# Editing an antibody Fv against a halobacterial HTH hxlR-type protein

The target was an HTH hxlR-type domain-containing protein from Halobacteria.

Target sequence: MRENERWQAKWHGLQDVLGPKWSVHVLRLLSDGPCGFNEIEGELDGLTAPMLSQRLKELRCHGFVERTVAETSPPTTSYSLTDQGERVAVHLRELESLVELRDRATEAGRVEDCLDTAAECRTEALADGCVTVGDGC

Starting Fv (heavy chain H: and light chain L:, each numbered sequentially): VH: EVTLKESGPALVKPTQTLTLTCTFSGFSVNPNQLVFGWIRQPPGKALEWLANINGFDVKDYNPSLKNRLTISKDTSKNQVVLTMTNMDPVDTATYYCARIILRFQMVWGQGTMVTVSS VL: DIQMTQSPSSLSASVGDRVTITCLASEDISSYLAWYQQKPGKAPKLLIYAADVLESGVPSRFSGSGSGTDYTLTISSLQPEDFATYYCQQSRSTAWTFGGGTKVEIK

Predicted structure:
């Protein structure tokens, strides 16, 4: 396999594991230590139980997370990182410290907002909650 | 960040049981999730790992000392406690508490010196 | 237990020198290796984790390398504040072990 095809195939696989919403968040949370299902759900606002169940299943099937029954009384289920999951989490934490992202509250996630269009006029949304942007000045 | 402070007796007699307490604070992570360990260092000698504990009461002990060690965690008091039985002068050391991240990183307390002598 | 053989046990070097410290594990530790710096009377300070990841706030003259059983800490240009004892530590197994330490002294 050519070098160029090899790294692309690797990244296709990584995107399948890390690309779904909340997948990275779950890995990052577990990097601080093992958690139970309800603890993960409670720490990640907006994550629903069905979605968390799916994310954990995916992460377990790909070998990043393991589930164990703790020997507490009563017995409890915990989720923790596998060896591979830990190695990935090391780099996720490093990436987190290296970058500074723009604030999403300013609609910065839209490419149009990143372009220099300061001269453009704007029309505010009126009735029914519609918003108009960039009405040509 | 998490800060750690060890406390306990500075002097222990041979055969007595040592109890050390690590008090942790300054956390931005759910304290039930935190993972801790204990390490010691005899004067002028290398570091020696003793025990780890996580929030699900999963414990690992140094195999050579396992019969003498007990580790516990009380998140409601922000404490990790190490108990070591049958102390001997060779157990004289500085004892450190540490917060553990990903089995790769330890953030250490300042340590507490324990001398075992008659 | 996984034995960690650290070498040399001590060395003397001048400011500006390149310093290399090695750790040999008795079996594959898959980069589950950290390097600590310890000054007299102080707690150990983490320098490198996961074999080659620099801890935040640690100067870039420190670097880690290696894989499998062989690992190296390098100080590219020794500074006065780098005279200390250095320890490697494996966390691959549930029984963690440290190397014997390397004392770096000013020449």
């Amino acid at each position: 396999m050519r070098e160029n095809e090899r790294w692309q195939a690797k990244w296709h696989g990584l995107q399948d594991v890390l690309g779904p919403k909340w997948s990275v968040h779950v890995l990052r949370l577990l990097s601080d230590g093992p958690c139970g299902f309800n603890e993960i759900e409670g720490e990640l606002d907006g994550l629903t139980a069905p979605m968390l169940s799916q994310r954990l299943k995916e992460l377990r099937c790909h070998g990043f997370v393991e589930r164990t029954v703790a020997e507490t009384s009563p017995p409890t289920t915990s989720y923790s990182l596998t060896d591979q999951g830990e190695r990935v989490a090391v780099h996720l934490r490093e990436l987190e410290s290296l970058v500074e992202l723009r604030d999403r509250a300013t609609e910065a996630g839209r490419v149009e907002d990143c372009l220099d269009t300061a001269a453009e006029c704007r029309t505010e949304a009126l009735a029914d909650g519609c918003v108009t942007v960039g009405d040509g000045c | 960040e998490v800060t750690l402070k060890e406390s306990g007796p500075a002097l222990v007699k041979p055969t007595q049981t040592l109890t050390l307490t690590c008090t942790f604070s300054g956390f931005s992570v759910n304290p039930n999730q935190l993972v801790f360990g204990w390490i010691r260092q005899p004067p002028g000698k290398a570091l020696e790992w003793l025990a780890n504990i996580n929030g699900f009461d999963v414990k690992d002990y140094n195999p050579s000392l396992k019969n003498r060690l007990t580790i516990s965690k009380d998140t409601s008091k922000n404490q990790v406690v190490l108990t070591m039985t049958n102390m001997d002068p060779v157990d004289t050391a500085t004892y450190y508490c540490a917060r553990i991240i990903l089995r790769f990183q330890m953030v250490w307390g300042q340590g507490t010196m324990v001398t075992v002598s008659s | 237990d996984i034995q960690m053989t650290q070498s040399p046990s001590s060395l003397s070097a001048s400011v500006g020198d390149r310093v290399t410290i090695t750790c040999l594990a008795s079996e594959d530790i898959s980069s589950y290796l950290a390097w600590y710096q310890q000054k007299p009377g102080k707690a150990p300070k983490l320098l490198i984790y996961a074999a080659d990841v620099l801890e935040s706030g640690v100067p870039s003259r420190f670097s880690g390398s290696g894989s499998g059983t062989d690992y190296t800490l390098t100080i590219s240009s020794l500074q006065p504040e780098d005279f200390a004892t250095y320890y490697c530590q494996q966390s691959r197994s549930t029984a963690w072990t440290f190397g014997g330490g390397t004392k770096v002294e000013i020449k």

All structures and binding outcomes described here were predicted by computation, and none was measured.

## Round 1: H:Arg99 to Gly, H:Phe104 to Ile and L:Arg92 to Lys

Changing H:Arg99 to Gly, H:Phe104 to Ile and L:Arg92 to Lys made predicted affinity fall far below that of the starting Fv, which remained the parent sequence. In CDR-H3, H:Arg99 had formed a salt bridge with target Asp32, and H:Phe104 had rested against target Glu86 and Val90. In CDR-L3, L:Arg92 had paired with target Asp83.

The variant could not be placed reliably on the target, so its contacts were unknown. Glycine removed a charge, isoleucine removed an aromatic ring and lysine shortened the reach of a positive group. Any of these could have contributed.

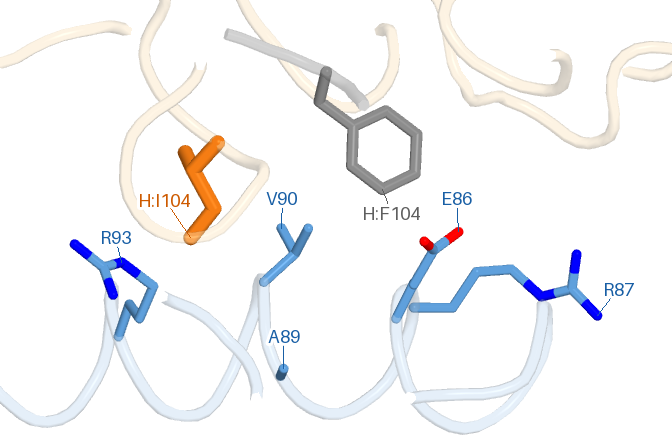
H:Phe104 to Ile, overlaid on the parent pose near target Glu86, Val90 and Arg93, with the old side chain in gray, the new one in orange and target residues in blue. Each close-up shows one of several predicted models, with close polar atoms joined by dashes; the description keeps to bonds found in a majority of the models.

## Round 2: H:Val29 to Asn, H:Ile101 to Asp and L:Tyr49 to Phe

With H:Val29 changed to Asn, H:Ile101 to Asp and L:Tyr49 to Phe, computed binding went down sharply, and the edits were discarded. H:Val29 in CDR-H1 had lain against target Asp32, H:Ile101 in CDR-H3 had grazed target Ser31 and Arg93, and the framework residue L:Tyr49 had covered target Val90.

No dependable binding mode emerged. Both heavy-chain edits replaced hydrophobic side chains with polar ones, which are costlier to shield from water, but this round could not separate their effects from the loss of the tyrosine hydroxyl.

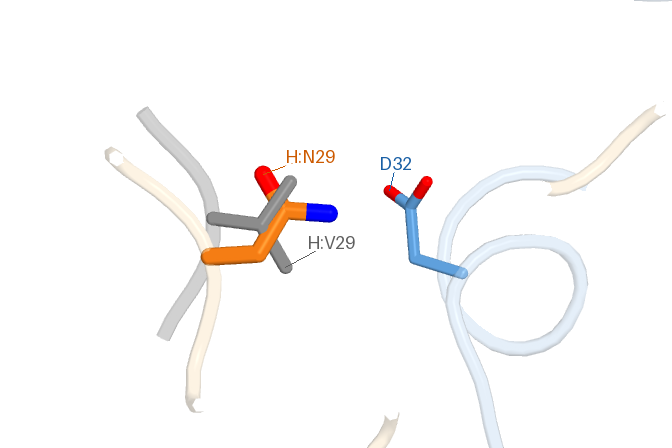
H:Val29 to Asn, overlaid on the parent pose beside target Asp32.

## Round 3: H:Phe56 to Ile, H:Arg103 to Gly and L:Arg92 to Tyr

The combination of H:Phe56 to Ile, H:Arg103 to Gly and L:Arg92 to Tyr was expected to reduce affinity greatly and was not kept. The ring of H:Phe56 in CDR-H2 had sat against target Pro34 and Cys35 in a loop and Ser78 in a strand. H:Arg103 in CDR-H3 had formed salt bridges with target Asp83 and Glu86, sharing Asp83 with L:Arg92.

The variant's position on the target was uncertain. Removing both arginines probably left this acidic patch without a partner, although the lost ring or the added flexibility of glycine may also have mattered.

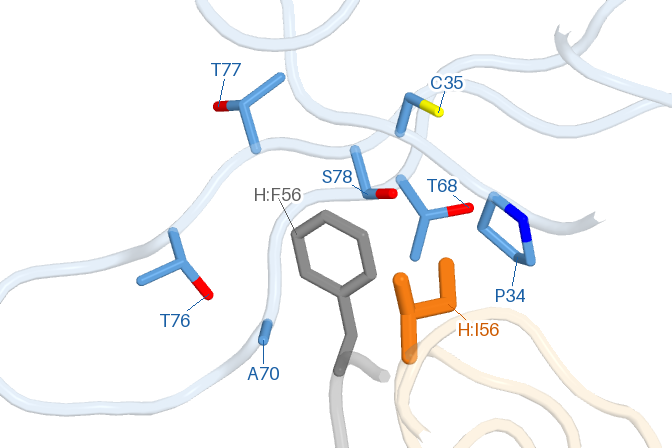
H:Phe56 to Ile near target Pro34, Cys35, Ala70 and Ser78.

## Round 4: H:Arg99 to Gln

Predicted affinity decreased when H:Arg99 alone was changed to Gln, so the arginine stayed. The parent sequence had a salt bridge from this position to Asp32, at the end of a target helix, whereas the variant yielded no trustworthy complex. Glutamine can donate hydrogen bonds but carries no charge, which suggested that polarity alone could not replace the charge and length of arginine.

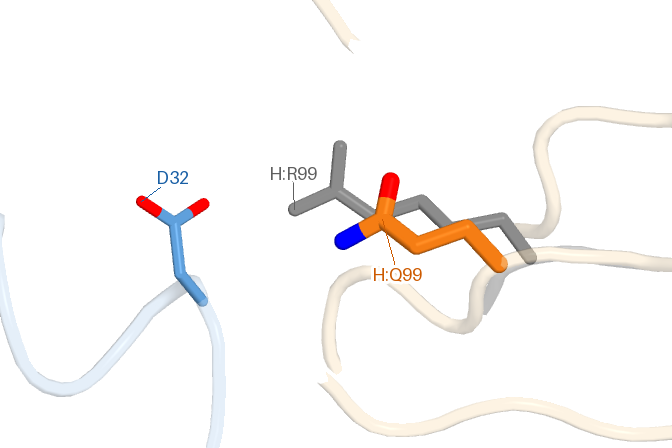
H:Arg99 to Gln beside target Asp32.

## Round 5: H:Asn32 to Arg

On changing H:Asn32 to Arg in CDR-H1, predicted affinity rose, and the variant became the parent sequence. The asparagine had only brushed Glu39 on a target helix. Arginine lay against that glutamate, formed a salt bridge with it and hydrogen-bonded to the backbone of target Pro34.

Nearby, H:Asn30 gained a hydrogen bond to target Glu39, while L:Tyr32 lost its packing against target Asp83. The likely explanation was that a longer, positive side chain could engage a carboxylate that the Fv had left almost unused.

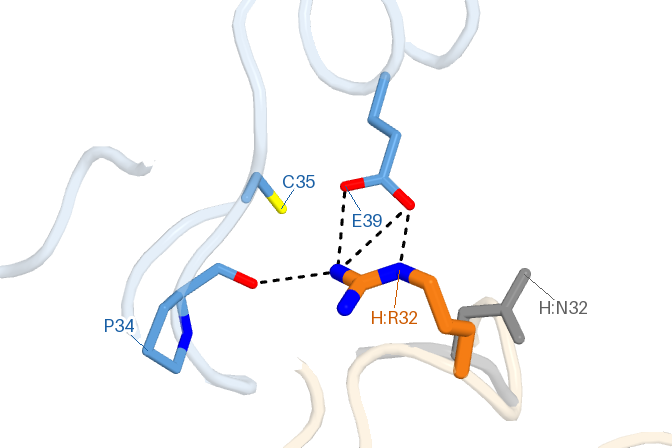
H:Asn32 to Arg with target Pro34, Cys35 and Glu39.

## Round 6: H:Asn54 to Asp, H:Val58 to Asn and L:Ser30 to Asp

This round changed H:Asn54 to Asp, H:Val58 to Asn and L:Ser30 to Asp, and computed binding went down relative to the new parent sequence. In CDR-H2, H:Asp54 pressed against target Pro34, which the asparagine had only skimmed, and position H:58 made no lasting target contact with either side chain. In CDR-L1, L:Asp30 formed a salt bridge with target Arg87, where serine had lacked a stable partner.

Against these gains, the hydrogen bond from H:Asn30 to target Glu39 disappeared. New contacts thus did not guarantee a better prediction, and the set was dropped.

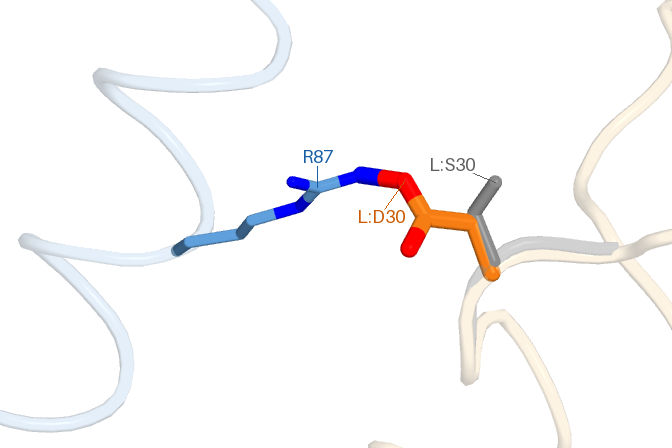
L:Ser30 to Asp beside target Arg87.

## Round 7: H:Val58 to Asn

Made alone, H:Val58 to Asn was expected to reduce affinity, and valine was retained. Neither residue touched the target consistently, yet H:Asn30 again lost its hydrogen bond to target Glu39. Direct contacts did not explain the result; valine may have helped to shape the neighbouring loops. This edit could therefore have accounted for at least part of the decline in round 6.

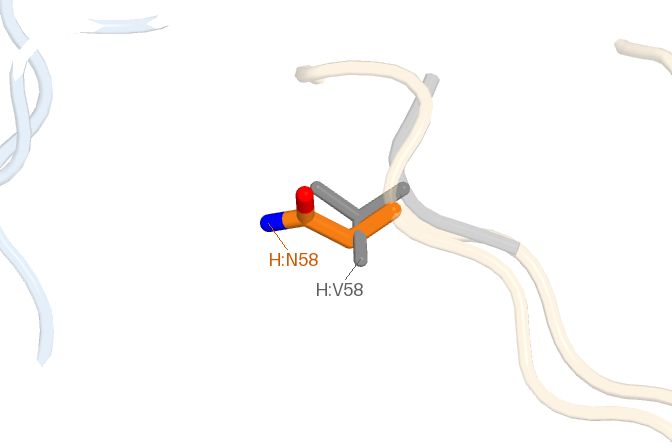
H:Val58 to Asn, with no target residue close enough to be drawn.

## Round 8: H:Phe56 to Ile

Predicted affinity fell steeply with the single edit H:Phe56 to Ile, which was rejected. In the parent sequence, phenylalanine spanned target Pro34, Cys35, Ala70 and Ser78. Isoleucine kept only Pro34 and Ser78, and H:Arg32 lost its hydrogen bond to the target Pro34 backbone. Hydrophobicity alone seemed insufficient here, since a broad, flat ring could cover both loop and strands in a way that a compact, branched side chain could not.

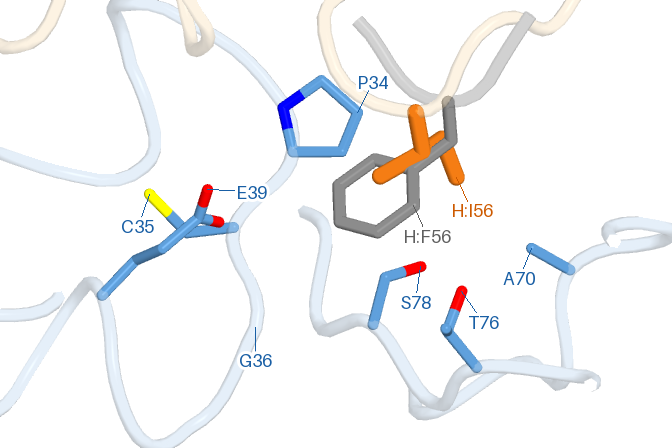
H:Phe56 to Ile among target Pro34, Cys35, Gly36, Ala70 and Ser78.

## Round 9: H:Ile101 to Asp

Changing only H:Ile101 to Asp caused a large decrease in predicted affinity, leaving the parent sequence in place. Isoleucine had made just glancing contact with target Ser31 and Arg93, but the variant could not be positioned with confidence.

Although aspartate might in principle have paired with that arginine, it also brought negative charge near target Asp32. Repulsion, the cost of burying a carboxylate or a change in CDR-H3 shape were all plausible causes. The edit may likewise have been enough to explain round 2.

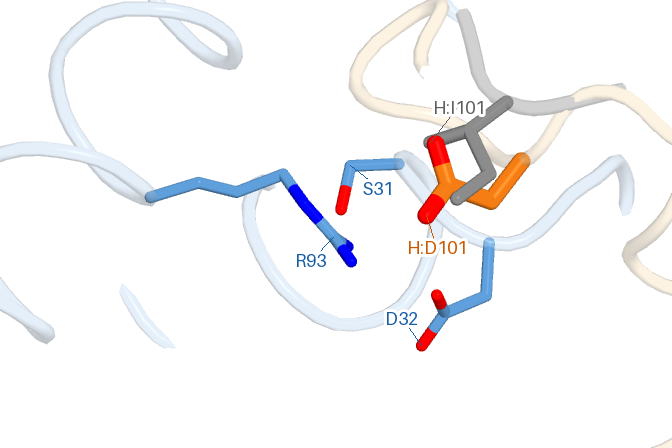
H:Ile101 to Asp, overlaid on the parent pose near target Ser31, Asp32 and Arg93.

## Round 10: H:Asn54 to Leu

Computed binding went down markedly after H:Asn54 was changed to Leu, and the edit was set aside. Asparagine had lightly touched target Pro34, whereas leucine held no steady contact. H:Phe56 lost target Pro34 and met Gly36, and the hydrogen bonds from H:Asn30 to target Glu39 and from H:Arg32 to the target Pro34 backbone vanished.

L:Tyr32 regained its packing against target Asp83, but this did not compensate. The bulkier, nonpolar leucine appeared to disturb the fit of its neighbours around the target loop.

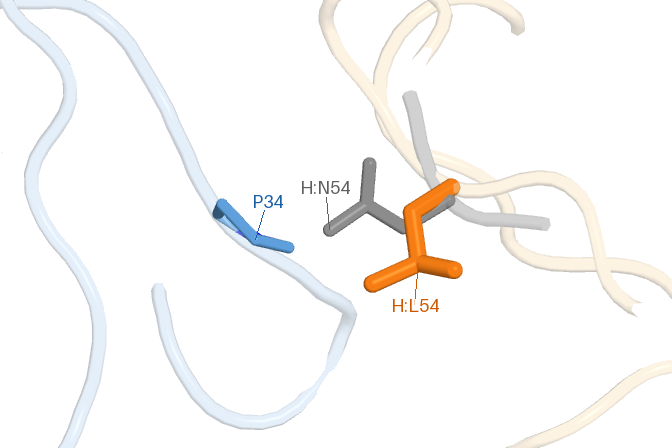
H:Asn54 to Leu beside target Pro34.

## Round 11: H:Arg99 to Lys, L:Val53 to Gln and L:Arg92 to Asn

Together, H:Arg99 to Lys, L:Val53 to Gln and L:Arg92 to Asn were expected to reduce affinity severely, and none was carried forward. H:Arg99 and L:Arg92 had paired with target Asp32 and Asp83 respectively, while L:Val53 in CDR-L2 had been in marginal contact with target Val90 and Glu94.

The modelled complex was too uncertain to show new contacts. Lysine kept the charge but lacked the forked guanidinium group that suits a carboxylate, and asparagine lost the charge entirely. Their effects could not be separated from that of the glutamine.

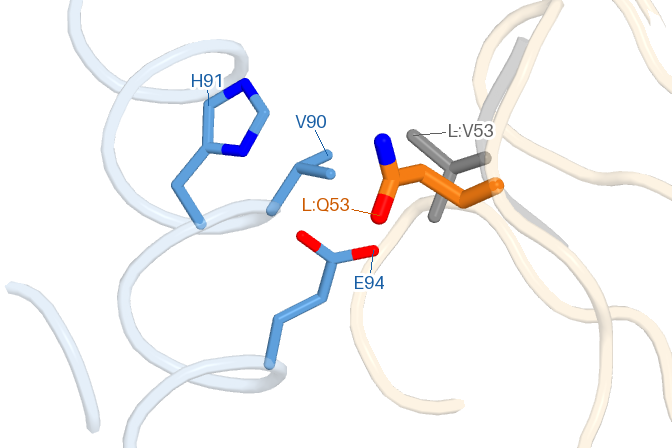
L:Val53 to Gln, overlaid on the parent pose near target Val90, His91 and Glu94.

## Round 12: H:Leu34 to Gly, H:Ile101 to Val and H:Phe104 to Arg

When H:Leu34 was changed to Gly, H:Ile101 to Val and H:Phe104 to Arg, predicted affinity fell far below that of the parent sequence, which was retained. H:Leu34 in CDR-H1 had grazed target Asp32, H:Ile101 had grazed target Ser31 and Arg93, and H:Phe104 had leaned on target Val90.

No reliable arrangement was found for the variant. Trimming the aliphatic residues may have removed support for the binding loops, and the new arginine may have been poorly suited to a site near target Val90 and Arg93.

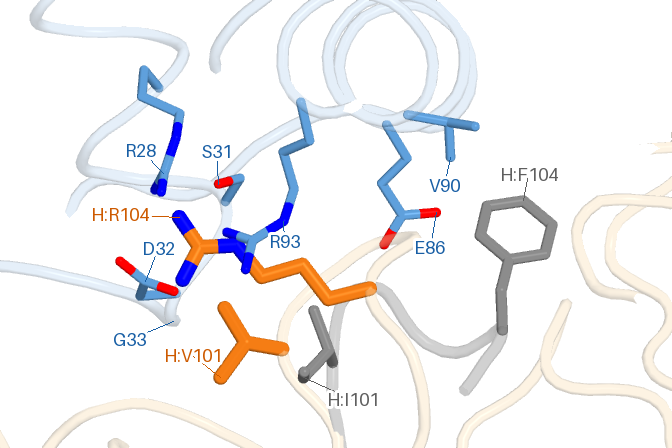
H:Phe104 to Arg and H:Ile101 to Val, overlaid on the parent pose near target Ser31, Glu86, Val90 and Arg93.

## Round 13: H:Leu34 to Phe, H:Ile101 to Leu and H:Arg103 to Lys

The edits H:Leu34 to Phe, H:Ile101 to Leu and H:Arg103 to Lys greatly decreased predicted affinity and were not adopted. H:Leu34 and H:Ile101 had touched the target only lightly, whereas H:Arg103 had bridged target Asp83 and Glu86.

The variant's contacts could not be assigned with confidence. Each edit preserved hydrophobicity or charge, so the result suggested that side-chain shape mattered at one or more of these positions. Lysine, for example, spans neighbouring carboxylates less readily than arginine.

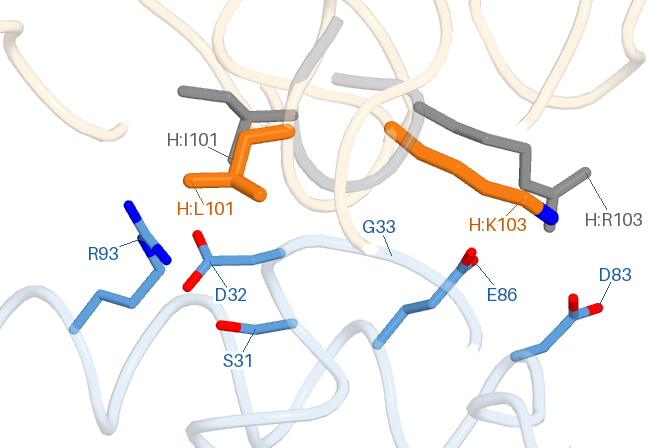
H:Arg103 to Lys and H:Ile101 to Leu, overlaid on the parent pose near target Ser31, Asp83, Glu86 and Arg93.

## Round 14: H:Asp57 to Glu, H:Gln105 to Leu and L:Ser30 to Asp

With H:Asp57 changed to Glu, H:Gln105 to Leu and L:Ser30 to Asp, predicted affinity increased, and all three edits were kept. Positions H:57 in CDR-H2 and H:105 in CDR-H3 made no persistent target contact before or after. Unlike serine, L:Asp30 formed a salt bridge with target Arg87. Elsewhere, H:Ile101 settled against target Arg93, and H:Phe104 lost its packing against target Val90.

The new charge pair was a plausible contributor, but it had also appeared in round 6 and was never tested alone. Indirect effects of the heavy-chain edits therefore remained possible.

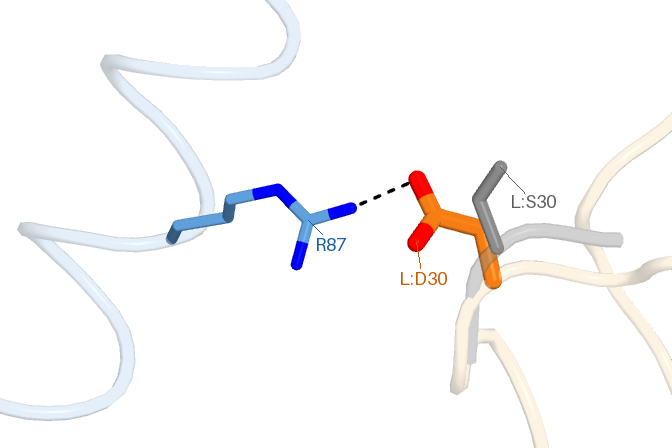
L:Ser30 to Asp with target Arg87.

## The resulting Fv

The best design combined H:Asn32 to Arg, H:Asp57 to Glu, H:Gln105 to Leu and L:Ser30 to Asp. Together these were expected to enhance affinity greatly over the starting Fv, although the interface was predicted with only moderate confidence.

Final sequence: VH: EVTLKESGPALVKPTQTLTLTCTFSGFSVNPRQLVFGWIRQPPGKALEWLANINGFEVKDYNPSLKNRLTISKDTSKNQVVLTMTNMDPVDTATYYCARIILRFLMVWGQGTMVTVSS VL: DIQMTQSPSSLSASVGDRVTITCLASEDIDSYLAWYQQKPGKAPKLLIYAADVLESGVPSRFSGSGSGTDYTLTISSLQPEDFATYYCQQSRSTAWTFGGGTKVEIK

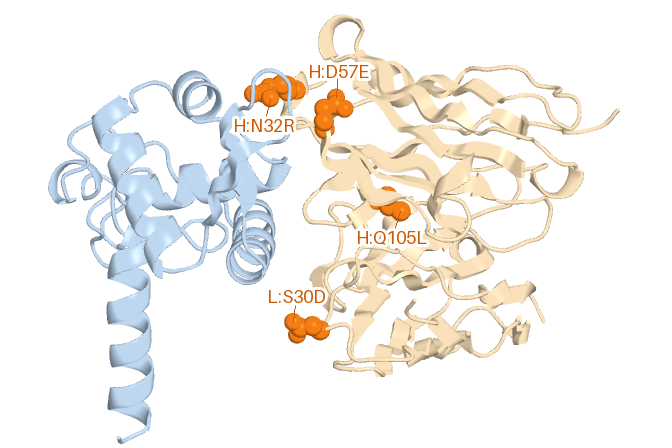
The whole final complex, with the target in pale blue, the Fv in pale orange and side chains that differ from the start as orange spheres.

## What the predictions favoured

The predictions favoured arginines facing the target's acidic residues: H:Arg32 at Glu39, H:Arg99 at Asp32, H:Arg103 at Asp83 and Glu86, and L:Arg92 at Asp83. Single edits supported the first two, whereas the others were changed only in combinations. The best design also placed an acidic residue, L:Asp30, opposite target Arg87.

For packing, they favoured an aromatic ring at H:56 over target Pro34, Cys35, Ala70 and Ser78, and isoleucine at H:101 beside target Arg93. In the final model, H:Leu102, L:Tyr49 and L:Ala50 supplied nonpolar surface around target Val90, H:Gln33 hydrogen-bonded to the target backbone at Leu29 and Gly33, and L:Tyr32 hydrogen-bonded to target Glu86. None of these latter residues was tested individually.

The predictions argued against neutralising the interface arginines, replacing the H:56 ring with a smaller branched group or placing an acid at H:101. They also preferred asparagine to leucine at H:54 and valine to asparagine at H:58, so having little or no target contact did not make a position safe to change.